# Designing an antibody Fv against a carboxymuconolactone decarboxylase family protein

The target was a bacterial protein of the carboxymuconolactone decarboxylase family. Its site combined helices and loops, mixing acidic side chains with leucines, tyrosines and a proline.

Target sequence: MNLFDTLAVHKRLFWSWLPFSGMLLGGGRIPRQDTEMIILRVAYLCECEYELQHHTRIARRFRLDDVWQQKICSYPDYSGLTHRQEALLQAVDEMVLSRTISDDTWAELAVYLDKKQCVEFAMLVSQYEALATTIATLRIQTDFA

Starting Fv: VH: EVQLQESGPSLVKPSQTLSLTCSVTGDSKKFKGLSWIRKFPGNKLEYMGYIIYKDYPYYHPSLKSRISITRDTSKNQYYLQLNSVTTEDTATYYCASYDGAVWGAGTTVTVSS VL: DIVLTQSPATLSVTPGDSVSLSCRASQSVYMFLHWYQQKSHESPRLLIKYANTRESGIPSRFSGSGSGTDFTLSINSVETEDFGMYFCQQHSFKSSTFGGGTKLEIK

Here is the predicted structure of the unmutated complex.
């Protein structure tokens, strides 16, 4: 992966970053399908082709088809989403666009996420937005054609 | 079913402000974003900008200094203002849903003395 | 600015022919490319979204392909109602541009 090769130029930072990133991706309390939905939405809003390519492929391994992915990559249209999905993606959209969420959006998010998951959600969204910025700044090239 | 209709003047003088309204009718509960597009003589389309949920507008960089897109949620209406028009702003103006699935019929605006 | 170059500018065909229209982007737009048809005196109509997905109600003779910078709209067995202008549009979250169009006309 070009991402790992580039970040590993600074080995100490890479080895600190990798366990943190792995915990957000697979070791957290948020169900993996929701984590992938959140990541894909951040990648869409940040126009990060690198993460779009990787996470659309990962979603297919979880049998989340092209129709599902197109619903995630369709702002501000929430049609066809479940209430849980809409609540999560509204919070992502507000965090990326406004750097916080409204009280109404927080109330809807808290219906579906417990306190630990709310912390995880905020960290996940913020980390992937920062990663998109890092990828763009360092001109990290996509791994696929 | 959502329907869109543009309204406003068909003739505007140079240096004036062009003001257009897009009225949204039908089942609009999930209609959260609207775009303005114009078609120049010669069949060239230009995406002018949009306004979405919580009034976050986007404007094409070439128009940013003189365009405003706003809405009135109580009236289900969206507005385009284009300041300091010239004859080069003569076009057919469309409103459309953000995803491009629904378009108004378009309104032709001529900028002329 | 992402520039979309459509080719050919004009395509003259007989009903029943199969055709392909090209759209090339100056930089990658991933899969965020859409195709529109505009007939005389009508508003644009969305045909294909996300490069390859037909919009509801669009006949199966229309299909889209491509990703990144090179995209194709295909029409199998052109019908008389298909003549008109065809536009590609890139529509990422923060930007949108249209191609210059291809005129599909009767030979």

The complexes described here were modelled, and every binding outcome was a prediction rather than a measurement. Numbering runs sequentially along each chain. Binder residues are marked VH or VL, and unmarked residues belong to the target.

## The acidic patch and the rim

The first mutant combined VH P57→T, VL S28→R and VL S92→K, and predicted affinity rose. VL S92 had hydrogen-bonded to E47, whereas the lysine formed a salt bridge with E49 and a backbone hydrogen bond with Y44. VL R28 exchanged the serine's bond to E49 for one to the A145 backbone. VH position 57 had no lasting contact either way. Positive charge probably suited this acidic patch, although no mutation was tested alone. All three were carried forward.

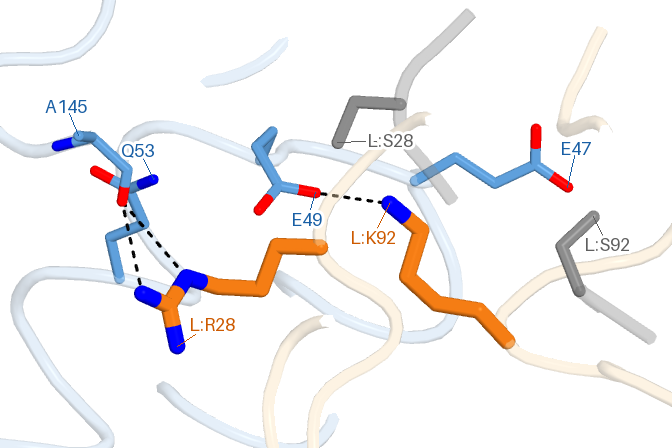
VL S92→K and VL S28→R near E47, E49, Q53 and A145, with old side chains gray, new ones orange and target residues blue. These views use one predicted model apiece and draw its polar contacts as dashes; the description keeps to bonds found in a majority of the models.

With VH K32→P and VL R28→S, predicted affinity fell below that of the best design so far. The proline only grazed P76, against which the lysine had rested, and the serine lost the bond to A145. Either loss could have mattered.

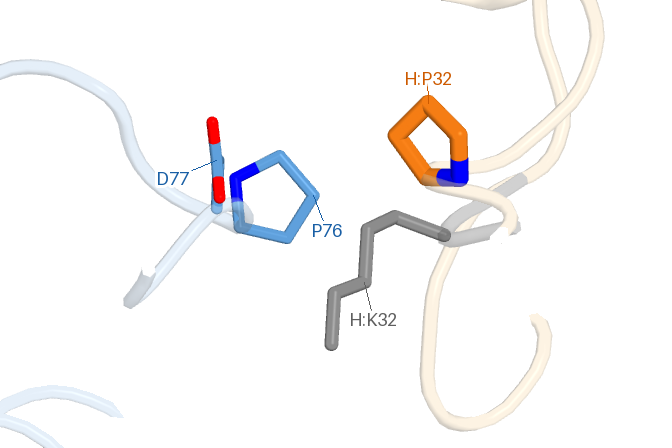
VH K32→P beside target P76 and D77.

## CDR-H2 and the neighbouring VL loops

Pairing VH I52→Y with VL Y50→N made predicted affinity fall sharply. The isoleucine had lain against Y75 and P76, while VL Y50 had contacted Q70 and hydrogen-bonded to S74. The mutant could not be placed reliably, so crowding by the new ring was only a possible explanation.

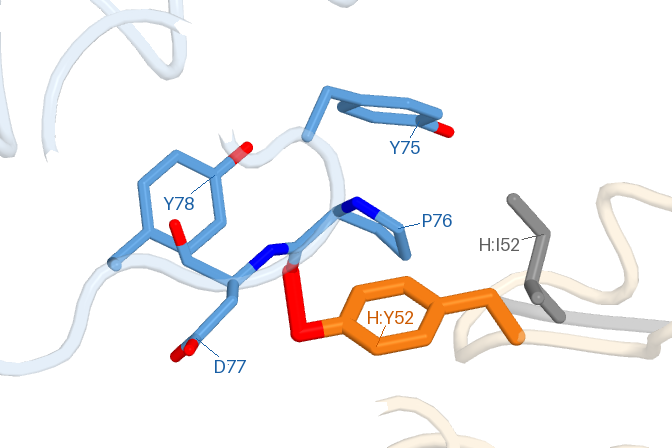
VH I52→Y beside target Y75, P76, D77 and Y78.

VH I52→R with VH Y56→K also brought a steep fall in predicted affinity. VH Y56 had leaned on L97 and hydrogen-bonded to S98. No dependable complex emerged, but both mutations put charge where largely nonpolar packing had been, plausibly a poor exchange.

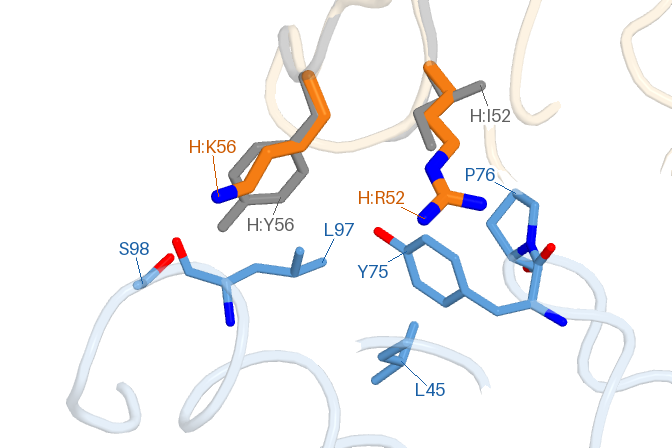
VH I52→R and VH Y56→K, overlaid on the earlier pose, with target L45, Y75, P76, L97 and S98.

The next mutant carried VH I52→M, VL R28→L and VL F93→G, and its predicted affinity fell far. VL F93 had fitted against Y44, E47 and L52. Glycine offered no replacement for that ring, and leucine lacked arginine's hydrogen-bonding side chain. The new contacts were uncertain.

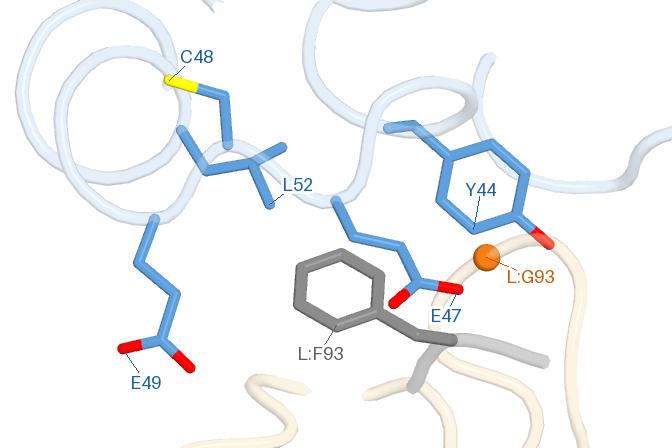
VL F93→G among target Y44, E47, C48, E49 and L52.

After VH K54→Y, VH Y56→F and VL H91→R, predicted affinity dropped heavily. The mutations removed the charge that had paired with E94 and the hydroxyl likely bonded to S98, and put arginine where histidine had just brushed Y44. Without a trustworthy pose, the cause remained open.

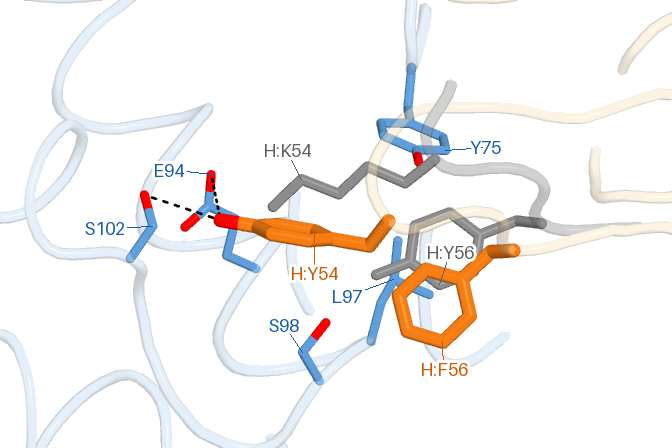
VH K54→Y and VH Y56→F with target Y75, E94, L97, S98 and S102.

## CDR-L2 and CDR-L3

VL R28→H and VL Y50→Q together lowered predicted affinity. The glutamine kept the hydrogen bond to S74 but lost the packing against Q70, and the histidine did not hold A145. VL Y30 gained contact with T56, apparently too little to compensate.

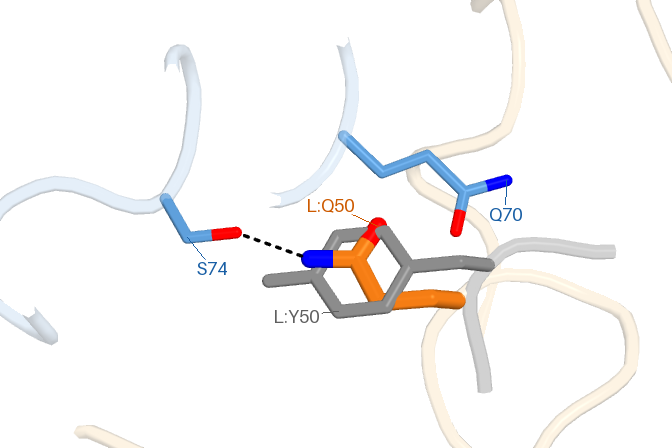
VL Y50→Q beside target Q70 and S74.

For VL Y50→F, VL K92→R and VL K94→E, the fall in predicted affinity was large. VL K94 had lain against E47 and made a backbone hydrogen bond to it, so a glutamate there may have been repelled. The hydroxyl available to S74 also vanished, and the partner of E49 changed shape. No reliable pose distinguished these effects.

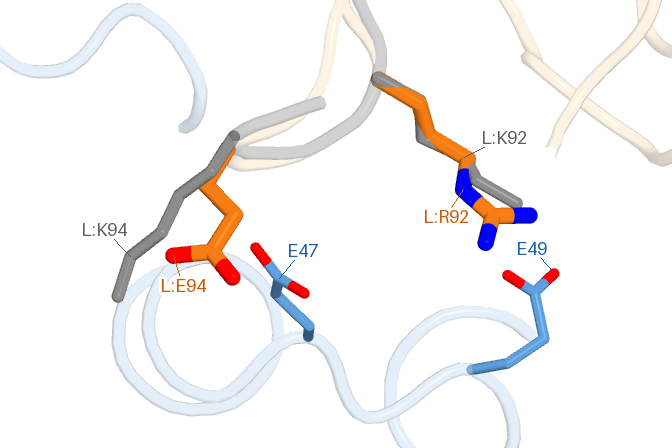
VL K92→R and VL K94→E, overlaid on the earlier pose, with target E47 and E49.

Combining VH Y98→P with VL K94→G sent predicted affinity steeply down. The side chains that had met P76 and E47, respectively, were gone. Proline restricts a backbone and glycine loosens it, so the loops may also have changed shape, though the model settled on no clear arrangement.

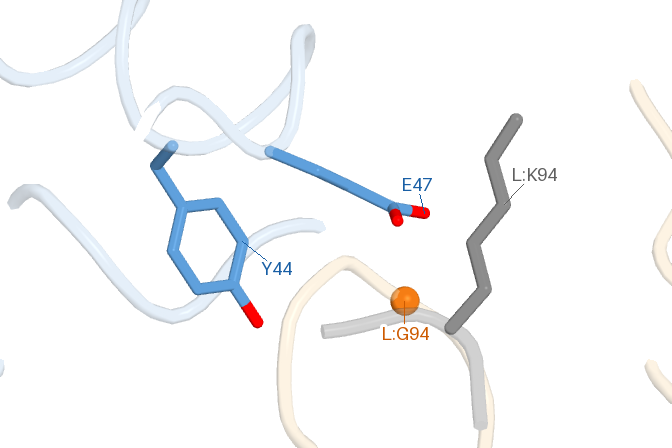
VL K94→G near target Y44 and E47.

## The P76 loop and the L52 helix

With VH I52→T and VL K94→R, predicted affinity rose. Threonine, branched like isoleucine but smaller, preserved the packing against Y75 and P76. Arginine kept the lysine's contacts with E47 and added a salt bridge to it. Elsewhere, VL M31 reached D66, while VL F32 and VL K92 lost contacts with Y44. Either mutation could have supplied the gain, and both entered the best design so far.

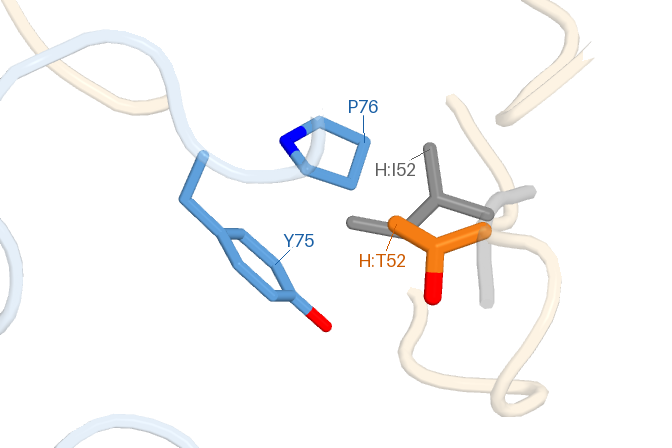
VH I52→T against target Y75 and P76.

A mutant bearing VH G33→A, VH D99→T and VL Y30→F showed a large fall in predicted affinity. Neither VH position had held a steady contact before; now the alanine pressed on P76 and the threonine skimmed D77. VL F30 lay against E49, L52 and Q53, without the tyrosine's hydrogen bond to E49 or its contact with T56, and VL M31 left D66. These modest shifts did not explain so large a fall.

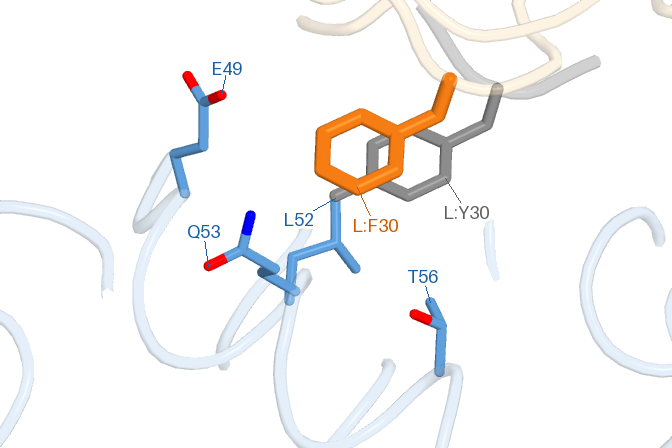
VL Y30→F with target E49, L52, Q53 and T56.

When VH G33→A accompanied VH T52→I, predicted affinity again fell sharply. The threonine had met Y75 and P76, but the mutant's contacts could not be established. Because isoleucine had fitted earlier and this mutant shared its alanine with the previous one, VH position 33 may have had little room for a side chain.

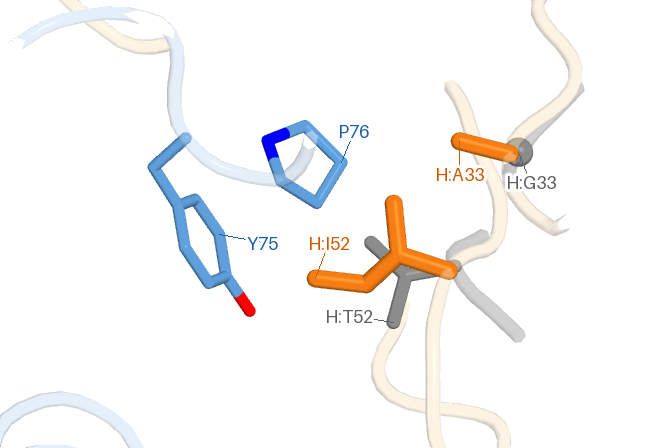
VH T52→I and VH G33→A beside target Y75 and P76.

VH K32→G together with VL Y30→F raised predicted affinity. Glycine retained only a glancing contact with P76, but VH Y53 gained a hydrogen bond to Y78 and VH Y98 reached Y75. The phenylalanine traded the hydrogen bond to E49 for packing across E49, L52, Q53 and T56. There were apparent costs: VH D99 approached the like-charged D77, VL K92 lost its salt bridge, and VL M31 left D66 and Q70.

Removing the lysine may have let the VH loops settle more favorably. The result also suggested that VL F30 alone had not caused the earlier fall. Both mutations were kept.

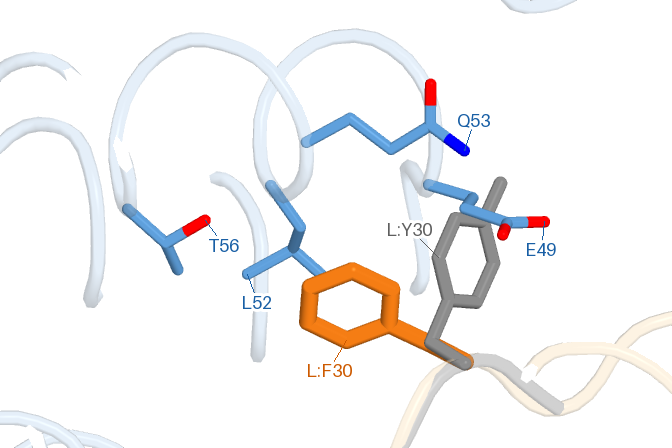
VL Y30→F with target E49, L52, Q53 and T56, the old binder overlaid on the new pose.

## The CDR-L1 aromatics

With VH Y56→K, VL F30→Q and VL R94→N, predicted affinity fell far below that of the best design so far. Flexible polar chains replaced the rings covering Y75, L97 and the L52 helix, and a positive charge near E47 disappeared. Lost aromatic packing was a plausible cause, though no credible pose supported it.

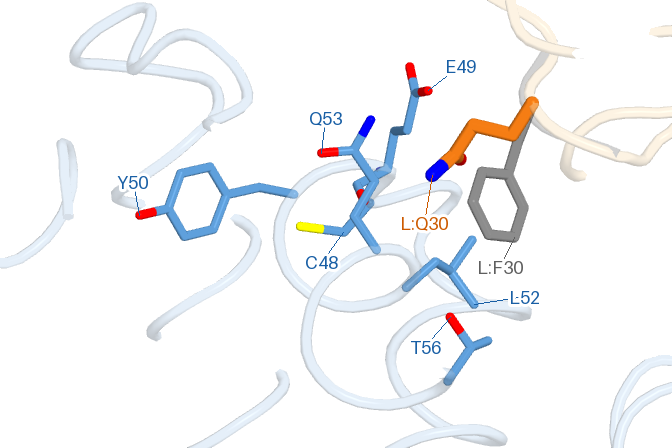
VL F30→Q, overlaid on the earlier pose, with target C48, E49, Y50, L52, Q53 and T56.

VH G32→E plus VL F32→L cut predicted affinity severely. VL F32 had nestled among Y44, L52 and C73, a space leucine might have filled less well. The glutamate added negative charge near P76 and its acidic neighbour D77. The mutant's placement was unresolved.

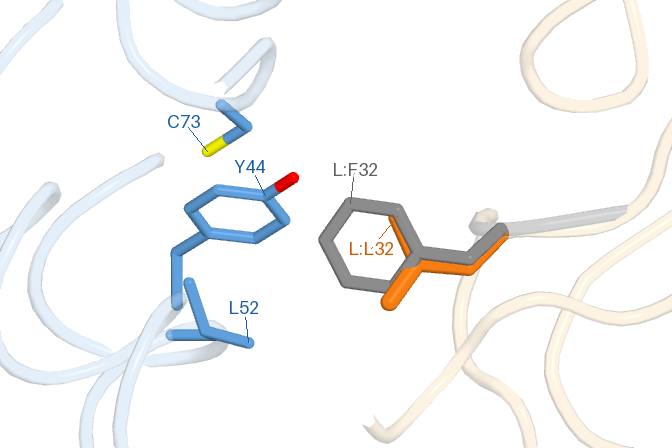
VL F32→L, overlaid on the earlier pose, with target Y44, L52 and C73.

## The VH loops around Y75 and P76

VH K29→N, VH F31→S and VH T52→I produced a steep fall in predicted affinity. Of the replaced residues, only the threonine had steadily touched the target, and the new contacts were unclear. VH F31 may have supported its loop from within.

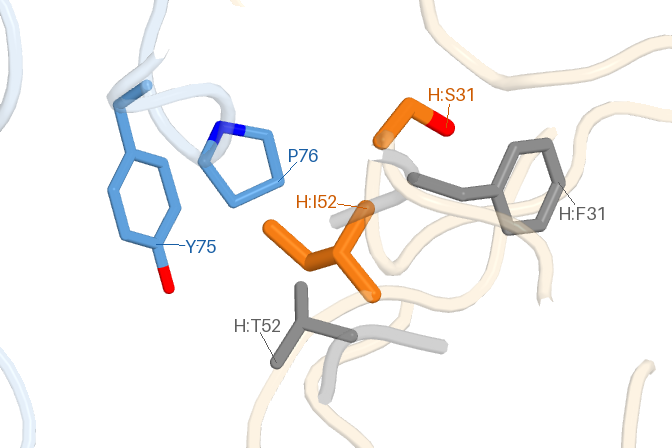
VH T52→I and VH F31→S with target Y75 and P76.

Under VH K29→N, VH T52→I and VH D99→T, predicted affinity likewise fell greatly. Removing the aspartate should have eased repulsion from D77, yet no convincing complex formed. Every return to VH I52 had fared badly, hinting that threonine now fitted better, but other mutations always came with it.

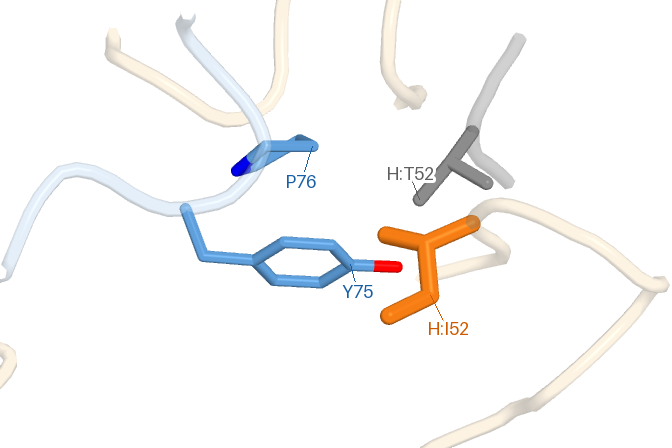
VH T52→I next to target Y75 and P76.

## The whole interface

The best design overall carried VH K32→G, VH I52→T and VH P57→T, with VL S28→R, VL Y30→F, VL S92→K and VL K94→R. Its predicted affinity stood far above the starting design's, and its interface was modelled with confidence.

Final Fv: VH: EVQLQESGPSLVKPSQTLSLTCSVTGDSKKFGGLSWIRKFPGNKLEYMGYITYKDYTYYHPSLKSRISITRDTSKNQYYLQLNSVTTEDTATYYCASYDGAVWGAGTTVTVSS VL: DIVLTQSPATLSVTPGDSVSLSCRASQRVFMFLHWYQQKSHESPRLLIKYANTRESGIPSRFSGSGSGTDFTLSINSVETEDFGMYFCQQHKFRSSTFGGGTKLEIK

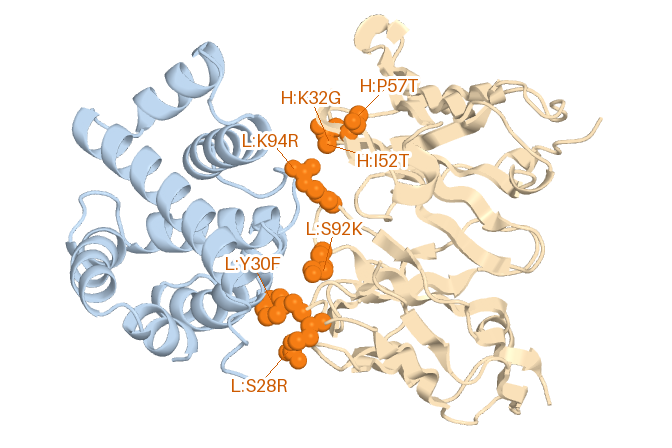
The final complex, with the target pale blue, the binder pale orange and side chains that differ from the start as orange spheres.

Although mutations were only ever tested in groups, the predictions favored a broadly aromatic interface. VL F30 and VL F32 covered the surface around L52, VL F93 met Y44, L45, Y75 and L97, and VH Y98 lay on Y75 and P76. Tyrosine suited places offering both packing and a hydrogen bond: VL Y50 at Q70 and S74, VH Y53 at Y78, and VH Y56 at L97 and S98.

They also favored positive side chains facing the acids. In the final model VL R28 paired with E49 and VH K54 with E94, while VL K92 and VL R94 lay by E47. Near P76, the preference was for small residues: VH G32, VH G33 and VH T52. The predictions disfavored combinations that stripped away interface rings, put bulky or charged residues at VH position 52, or added acids near E47 or D77.